An antibody Fv against a bacterial oxidized purine nucleoside triphosphate hydrolase

The surface covered by this antibody lay across several loops and neighbouring strands of a bacterial oxidized purine nucleoside triphosphate hydrolase. It mixed exposed glycine backbone with nonpolar side chains and charges of both signs. Nothing was measured in a laboratory: the structures were computed, and every effect was judged from a predicted interface.

Target sequence: MLPPRRRIIVKFSGIDWPNWAPRETATLMFVRMDGMVLLIRKLKGMGAGLINAPGGRVDPGETPEQAAVREAQEELHVTPIGVRKAGELAFQFTDGYALRCHVYTAASYEGVPTETDEAIPLWVDEREMPYSQMWADDRLWYPLVLQNRRFSGRFLFDEGIMLGCELEVAPPAGEAAP

Starting Fv: VH: QVQLQQSGAELVRPGTSVKISCKASGYSFTSYITGWVKQRPGHGLEWIGDILPAEGYTNYNEKFKGKATLTADTSSSTAYMQLSSLTSEDSAVYFCATGRFAYRYWGQGTTLTVSS VL: DIQMTQSSSSFSVSLGDRTTITCKASEDLSRFLAWFQQKPGNAPRLLISGTTNLQTGVPSRFSGSGSGKDYTLSITSLQTEDVATYYCQQHYSVKKTFGGGTKLEIK

The two are predicted to dock like this:
């Protein structure tokens, strides 16, 4: 008899990804300017203590894009401008938790990045990403955001340890500017 | 196998300082926080602070600012906690611990006795 | 800082009984709550993280539940080795505060 509500998923290959559904939906917002990315050191919530992009859960009645903007406003006091979709991520945890994350970029912003109770703002050089202080999957797809490549990814985690992954990358866009 | 090995018991006089070590093995020391916890005899667990060794980034319980100083030596995979201006209130067992989020692995504890 | 309250400092319970230990937070933890067991002379042992995630090697008679500000550790079919002090700790914030502890004793 299996114990209740603990490691119920132990293999990536055992996940029925075509029928996978999230328990919750969240967002990530990448404000990029002049070769720099506005990231945060997260003070509260999932991944507290790690470096991440601004983001959080989608509230009832919101679209994911609306949530991405609101979270940037709440966490950093900035309003992203020129928002576009960069990708989607699916996170399955061994305890059964399931999270879909919508990834956005923004070409500029209004406001002054400010420390809040939720986050410390960090301007990071795109060439010097501090992956060792991030979730283990970030090194796999952050480069795609920075290259303006559309992607989708799926991951299995045991708390902070990545057990498996699969990443799909769209073909490069035509010769249009980013 | 993750291991945290702490330095041995200390008997010290009031007004002095002490440095307790926590040597890590079996994981990426630089990528995970090392937390420190105080427990006085007959009392509960009290969070002191933590350090992320890669950058020397620290968070402190306000109560321990000025009392505890957390450092790390990445070349030896060792975290340190210095306690200054010792008083009898500092007599306790001190633990180090690590984990990505919850403290999954703990050191064995270091007993500090401050005696006049 | 997030204040964690365990309202009962101790319980006396009979072997084989079910018991629950409660923990209340001063703000919504979004289920980022851990439970620890500590026996005299030992370091704390992580039992549960994320409210419900039972750690490897922890007996299935332990379970966790709760949301928002209110969390519960449940022990069914209490055994003699479960005599210990139990602490909650939030891991919602980087300042990972503990509850005051609840000591279980066998009648």
């Amino acid at each position: 008899m299996l114990p209740p509500r603990r490691r119920i998923i132990v293999k990536f290959s055992g996940i029925d990804w075509p029928n996978w559904a999230p328990r919750e939906t969240a967002t990530l917002m990448f404000v990029r300017m002049d070769g720099m990315v506005l990231l945060i050191r997260k003070l509260k919530g999932m991944g507290a203590g790690l470096i991440n992009a601004p983001g959080g859960r989608v509230d009832p009645g919101e679209t994911p894009e609306q949530a991405a903007v609101r979270e940037a406003q709440e966490e950093l006091h900035v309003t992203p401008i020129g928002v576009r979709k960069a990708g989607e991520l699916a996170f399955q945890f061994t305890d059964g938790y399931a999270l879909r994350c919508h990834v956005y970029t923004a070409a500029s912003y209004e406001g002054v990045p400010t420390e809040t109770d939720e986050a410390i703002p960090l301007w990071v050089d795109e060439r010097e990403m501090p992956y060792s202080q991030m979730w283990a999957d970030d090194r796999l797809w952050y480069p795609l955001v920075l290259q303006n490549r559309r992607f989708s990814g799926r991951f299995l985690f045991d708390e902070g340890i990545m057990l498996g992954c699969e990443l799909e990358v769209a073909p490069p866009a035509g010769e249009a500017a980013p | 196998q993750v291991q945290l090995q702490q330095s041995g018991a200390e008997l010290v006089r009031p007004g002095t300082s002490v440095k307790i070590s926590c040597k890590a093995s079996g994981y990426s020391f630089t990528s995970y926080i090392t937390g420190w916890v105080k427990q006085r005899p007959g009392h509960g667990l009290e969070w002191i602070g933590d350090i992320l060794p890669a950058e020397g980034y620290t968070n402190y319980n306000e109560k321990f600012k000025g009392k505890a100083t957390l450092t790390a030596d990445t070349s030896s995979s060792t975290a340190y906690m210095q306690l200054s201006s010792l008083t009898s209130e500092d007599s306790a067992v001190y633990f180090c611990a690590t984990g990505r989020f919850a403290y999954r692995y703990w050191g064995q504890g270091t007993t500090l006795t401050v005696s006049s | 800082d997030i204040q964690m309250t365990q309202s009962s400092s101790s319980f006396s319970v009979s072997l084989g009984d079910r018991t629950t230990i409660t923990c209340k937070a001063s703000e919504d933890l979004s289920r980022f709550l851990a439970w620890f067991q500590q026996k005299p002379g030992n370091a704390p042992r992580l039992l549960i993280s994320g409210t419900t995630n039972l750690q490897t090697g922890v007996p299935s008679r332990f379970s966790g539940s709760g949301s928002g500000k209110d969390y519960t550790l449940s022990i069914t079919s209490l055994q003699t080795e479960d005599v210990a002090t139990y602490y909650c700790q939030q891991h919602y914030s980087v300042k990972k505060t503990f509850g005051g502890g609840t000591k279980l004793e066998i009648k």

Binder residues carry H: or L: for the heavy or light chain, and residues without a prefix belong to the target. Numbering runs sequentially along each chain, without an antibody scheme. Each mutant carried one swap and was compared with the incumbent, the best design up to that point.

The swap L:S93G, in CDR-L3, amounted to a large downgrade in predicted binding. The serine had only grazed L43, K44 and A48, yet with glycine the model could not place the antibody reliably. Its neighbours L:Y92 and L:V94 made backbone hydrogen bonds to G45 and L43, so the serine may have helped hold a loop shape that glycine loosened.

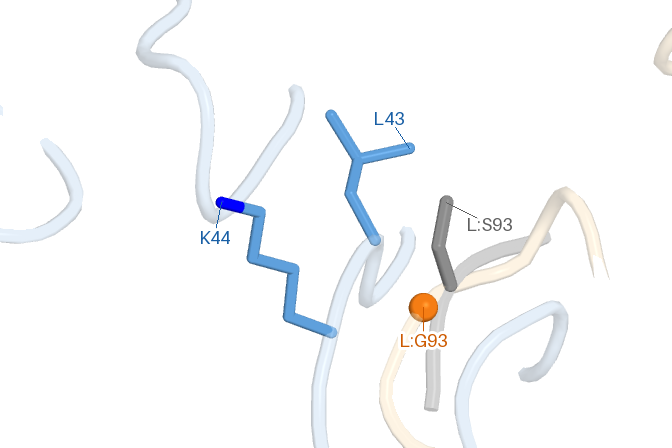
The L:S93G swap beside L43 and K44, with the old side chain in gray, the new one in orange and target residues in blue. Dashes in these pictures mark polar contacts in a single prediction; only those that persist from model to model count as bonds in the text.

The H:F101M mutant was predicted to engage the target far less strongly than the incumbent did. This CDR-H3 phenylalanine had nestled among G47, L50, W135, E159 and G160, whereas methionine yielded no dependable complex. Both are hydrophobic, which suggested that the site needed the breadth and rigidity of a ring.

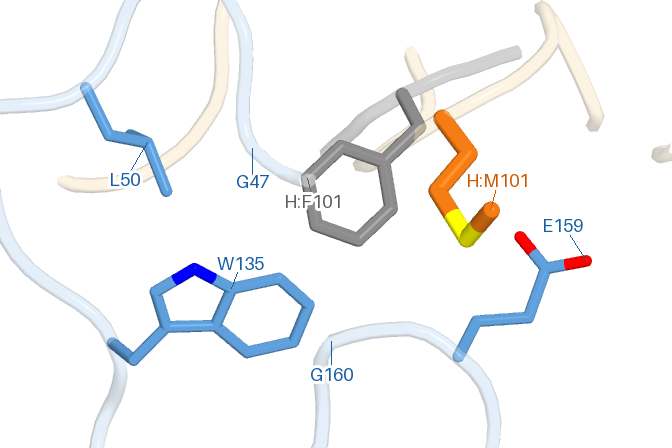
The H:F101M swap among G47, L50, W135, E159 and G160.

The model estimated that L:S49L, in the light-chain framework, diminished binding. Serine had hydrogen-bonded to E159, and leucine merely rested against it. Replacing a small polar partner with a bulkier hydrocarbon probably left the carboxylate poorly satisfied. L:R31 also came close to the like-charged R23, which may have added to the cost.

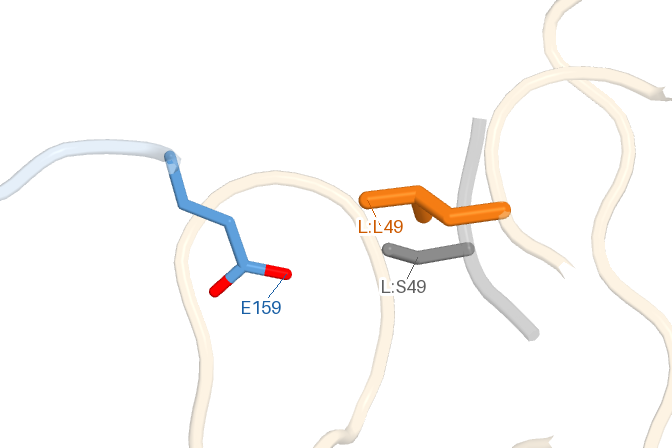
The L:S49L swap beside E159.

Against the target, L:Y92N made for a much worse binder in the prediction. The CDR-L3 tyrosine had lain against K44 and G45, with a backbone-to-backbone hydrogen bond to the latter, but the asparagine mutant found no convincing placement. Asparagine could in principle make the same backbone bond, so the missing ring was the likelier cause.

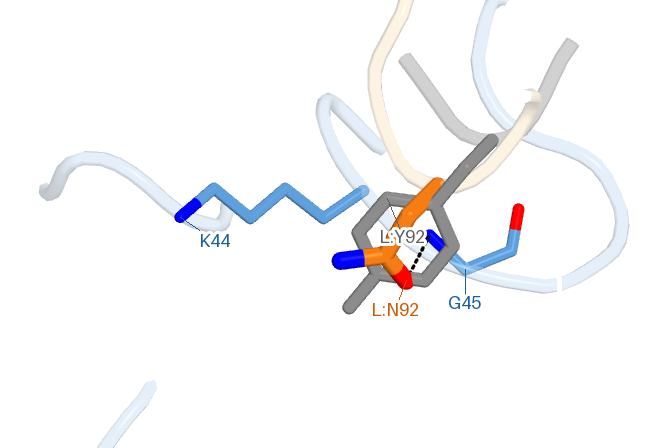
The L:Y92N swap beside K44 and G45.

Back at the middle of this loop, L:S93E counted as a steep downgrade in modelled binding. The serine's faint contact with L43, K44 and A48 gave way to a complex too uncertain to interpret. Glutamate might have paired with K44, but any such attraction was evidently insufficient.

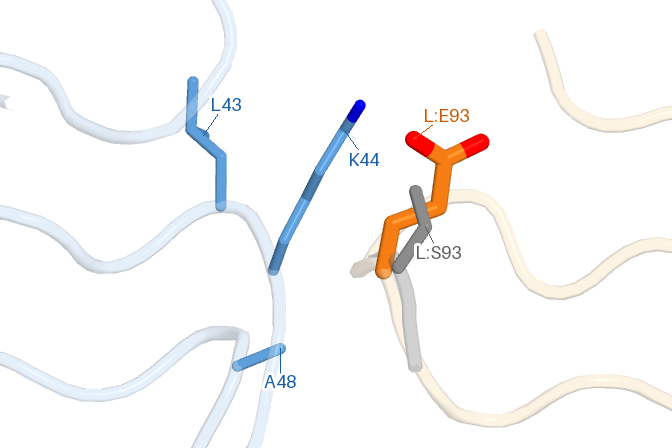
The L:S93E swap near L43, K44 and A48.

The L:S93Q mutant was likewise expected to hold the target far more weakly than the incumbent. Again no trustworthy arrangement replaced the serine's light touch. Glutamine has the reach of glutamate without the charge, so length seemed to be their shared liability beside the backbone pairing.

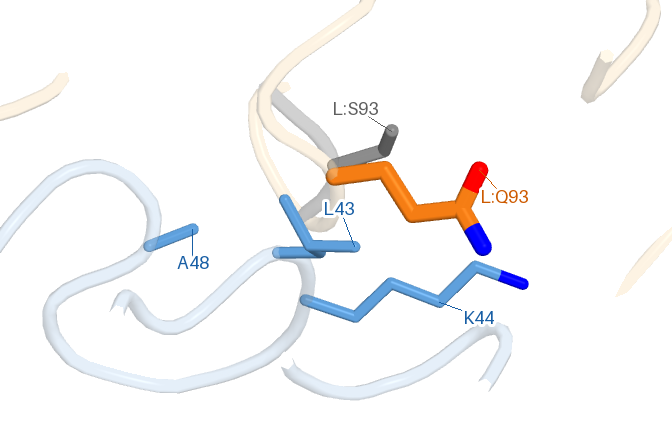
The L:S93Q swap near L43, K44 and A48.

By the model's estimate, H:L52F in CDR-H2 boosted binding. Leucine had leaned on Q133, while phenylalanine settled against R41 and G49 as the antibody shifted. A flat ring suits both an arginine side chain and the bare backbone of a glycine, which may explain the gain. The shift also let H:S31 hydrogen-bond to S132 and H:R100 to that residue's backbone, moved H:Y57 from R41 to I120, and parted H:E55 from Q133. This mutant became the incumbent, and the swap was carried forward.

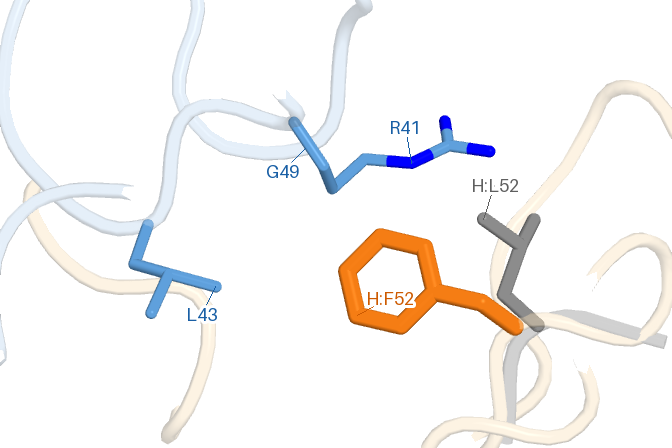
The H:L52F swap with R41, L43 and G49.

In the same loop, H:Y57R made for a far poorer predicted binder. Tyrosine had hydrogen-bonded to E115 and covered I120, and with arginine the model reached no reliable docking. Although arginine could have paired with E115, the position appeared to need a hydroxyl and an aromatic face together.

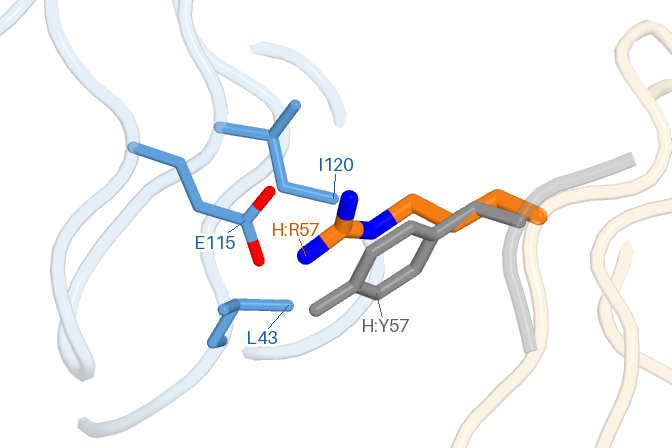
The H:Y57R swap with L43, E115 and I120.

The CDR-H1 swap H:T30F was essentially neutral for computed binding. Threonine had brushed Q133, whereas phenylalanine lay against S132. The antibody shifted, losing the hydrogen bonds from H:S31 and H:R100 to S132 while restoring H:E55 to Q133 and H:Y57 to R41. These gains and losses apparently cancelled, and the incumbent stayed.

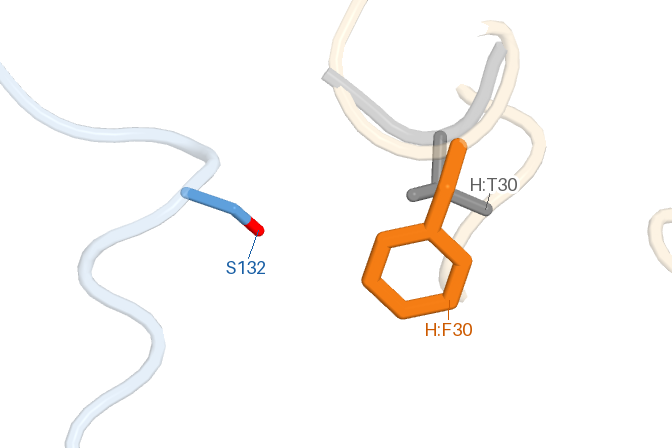
The H:T30F swap beside S132.

The L:S30H mutant, altered in CDR-L1, engaged the target less strongly than the incumbent in the model. Neither serine nor histidine made a lasting contact, so local chemistry did not explain the result. The antibody nevertheless moved: H:S31 left S132 and H:R100 left L50, while H:E55 returned to Q133 and H:Y57 to R41.

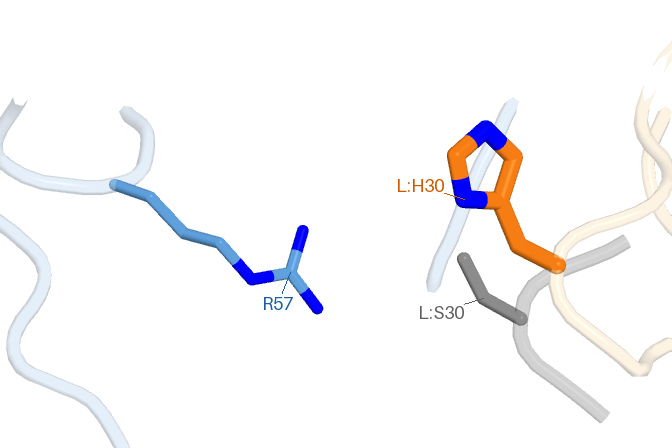
The L:S30H swap, shown with the target's R57.

The model estimated that H:F52Q weakened binding. Glutamine gave up the ring's contacts with R41 and G49 and hydrogen-bonded to Q133, the residue the original leucine had touched. In the shifted complex, the hydrogen bonds to S132 disappeared and L:T52 left R6. H:Y57 regained R41 and L:E27 formed a salt bridge with K44, but these did not compensate. The comparison supported the inference that an aromatic ring suited this position better than an aliphatic or amide side chain.

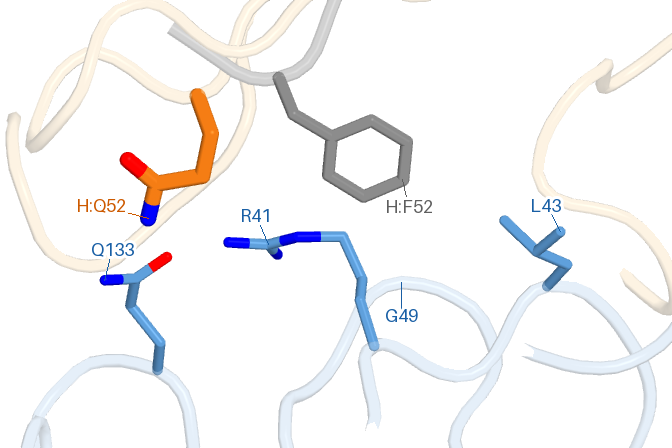
The H:F52Q swap with R41, L43, G49 and Q133.

L:S49R made for a much worse binder by the model's reckoning. Arginine turned the serine's hydrogen bond with E159 into a salt bridge, but the antibody shifted, separating H:F101 from E159 and L:T52 from R6. Taken with the leucine mutant, this suggested that the position had little room, even for a complementary charge.

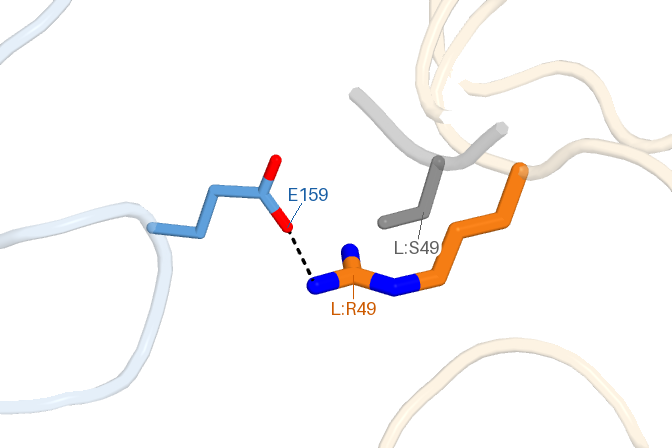
The L:S49R swap beside E159.

The CDR-L2 swap L:N53F came out as an upgrade to predicted binding. In the incumbent, asparagine had hydrogen-bonded to E159. Phenylalanine instead spread across D95, D158 and E159, and the backbone of L:G50 gained a hydrogen bond to E159. Even acidic residues offer backbone and methylene groups for a ring to cover, and the gain plausibly came from broader contact while the glutamate kept polar partners. The mutant became the incumbent, now carrying both phenylalanine swaps.

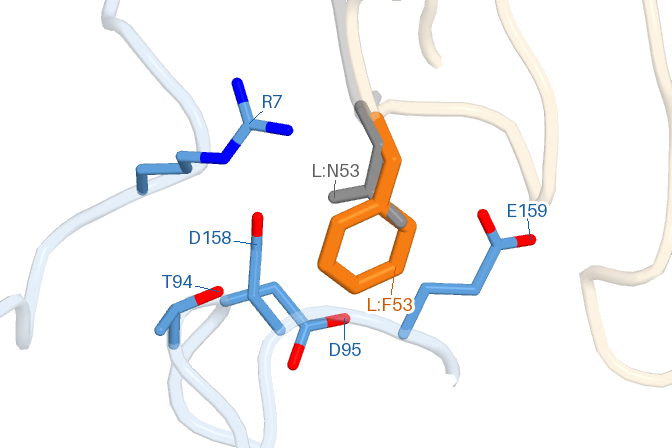
The L:N53F swap with R7, T94, D95, D158 and E159.

The L:F32Y mutant was predicted to engage the target about as strongly as the incumbent. Either ring at this CDR-L1 position lay against G45 and M46, and the added hydroxyl found no target partner. A salt bridge appeared between L:R31 and D95 without evident benefit, and the swap was not kept.

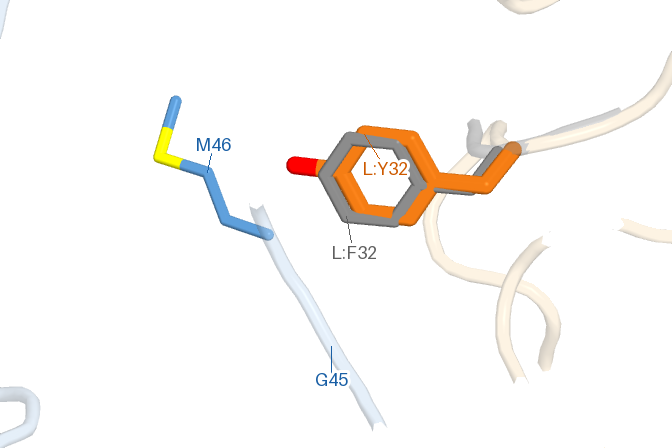
The L:F32Y swap beside G45 and M46.

According to the model, H:R100I in CDR-H3 sharply diminished binding. Arginine had rested on L50 and reached the backbone of S132 with a hydrogen bond, whereas isoleucine touched only G160. As the antibody moved, H:S31 lost S132, H:F52 traded R41 for L50, and H:E55 went back to Q133. A short, branched hydrocarbon presumably could not replace a long side chain that offered both a nonpolar stem and a polar tip.

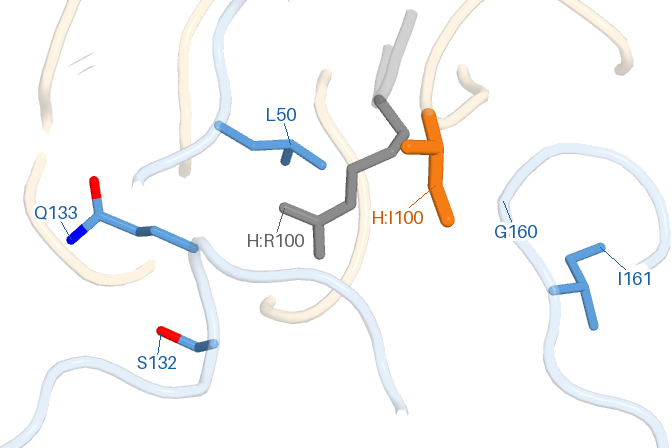
The H:R100I swap with L50, S132, Q133, G160 and I161.

Against the target, L:S93D made for a practically unchanged binder in the prediction. Aspartate leaned on K44, which serine had only skimmed, and elsewhere the backbone of L:L54 lost a hydrogen bond to R7. Since glycine, glutamate and glutamine had all fared badly, a short polar side chain seemed to be what this loop tolerated, though those swaps had been tried on the starting design. The incumbent stood.

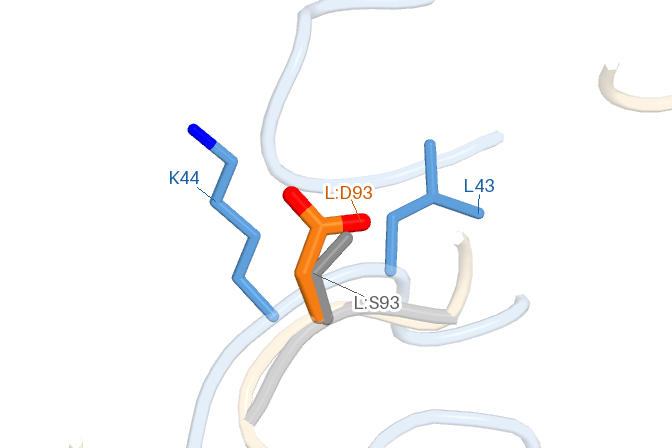
The L:S93D swap beside L43 and K44.

The best design overall therefore combined H:L52F and L:N53F. Its interface was modelled with confidence, and its predicted binding was far better than that of the starting Fv.

Final Fv: VH: QVQLQQSGAELVRPGTSVKISCKASGYSFTSYITGWVKQRPGHGLEWIGDIFPAEGYTNYNEKFKGKATLTADTSSSTAYMQLSSLTSEDSAVYFCATGRFAYRYWGQGTTLTVSS VL: DIQMTQSSSSFSVSLGDRTTITCKASEDLSRFLAWFQQKPGNAPRLLISGTTFLQTGVPSRFSGSGSGKDYTLSITSLQTEDVATYYCQQHYSVKKTFGGGTKLEIK

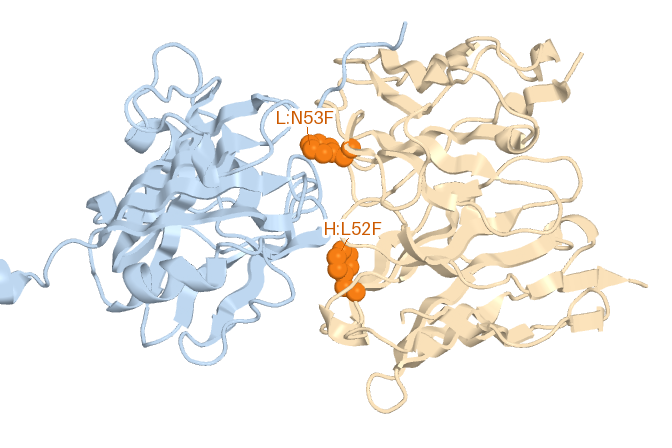
The whole final complex, with the target in pale blue, the binder in pale orange and the side chains changed by H:L52F and L:N53F as orange spheres.

For this target, the predictions favored aromatic rings spread across the site: H:F101 among G47, L50, W135, E159 and G160, H:F52 on R41 and G49, H:Y57 between E115 and I120, L:Y92 on K44 and G45, and L:F53 across D95, D158 and E159. Either phenylalanine or tyrosine served at L:32, over G45 and M46. Among the polar residues, they favored the long H:R100 spanning L50 and S132, the small L:S49 bonded to E159, and serine or aspartate at L:93, between the backbone hydrogen bonds of L:Y92 and L:V94.

They disfavored trading those rings for flexible or polar side chains, putting isoleucine at H:100 or histidine at L:30, enlarging L:49, and placing glycine or a long side chain at L:93. Fit appeared to matter more than opposite charge, since none of the swaps that offered a charged partner to K44, E115 or E159 improved predicted binding.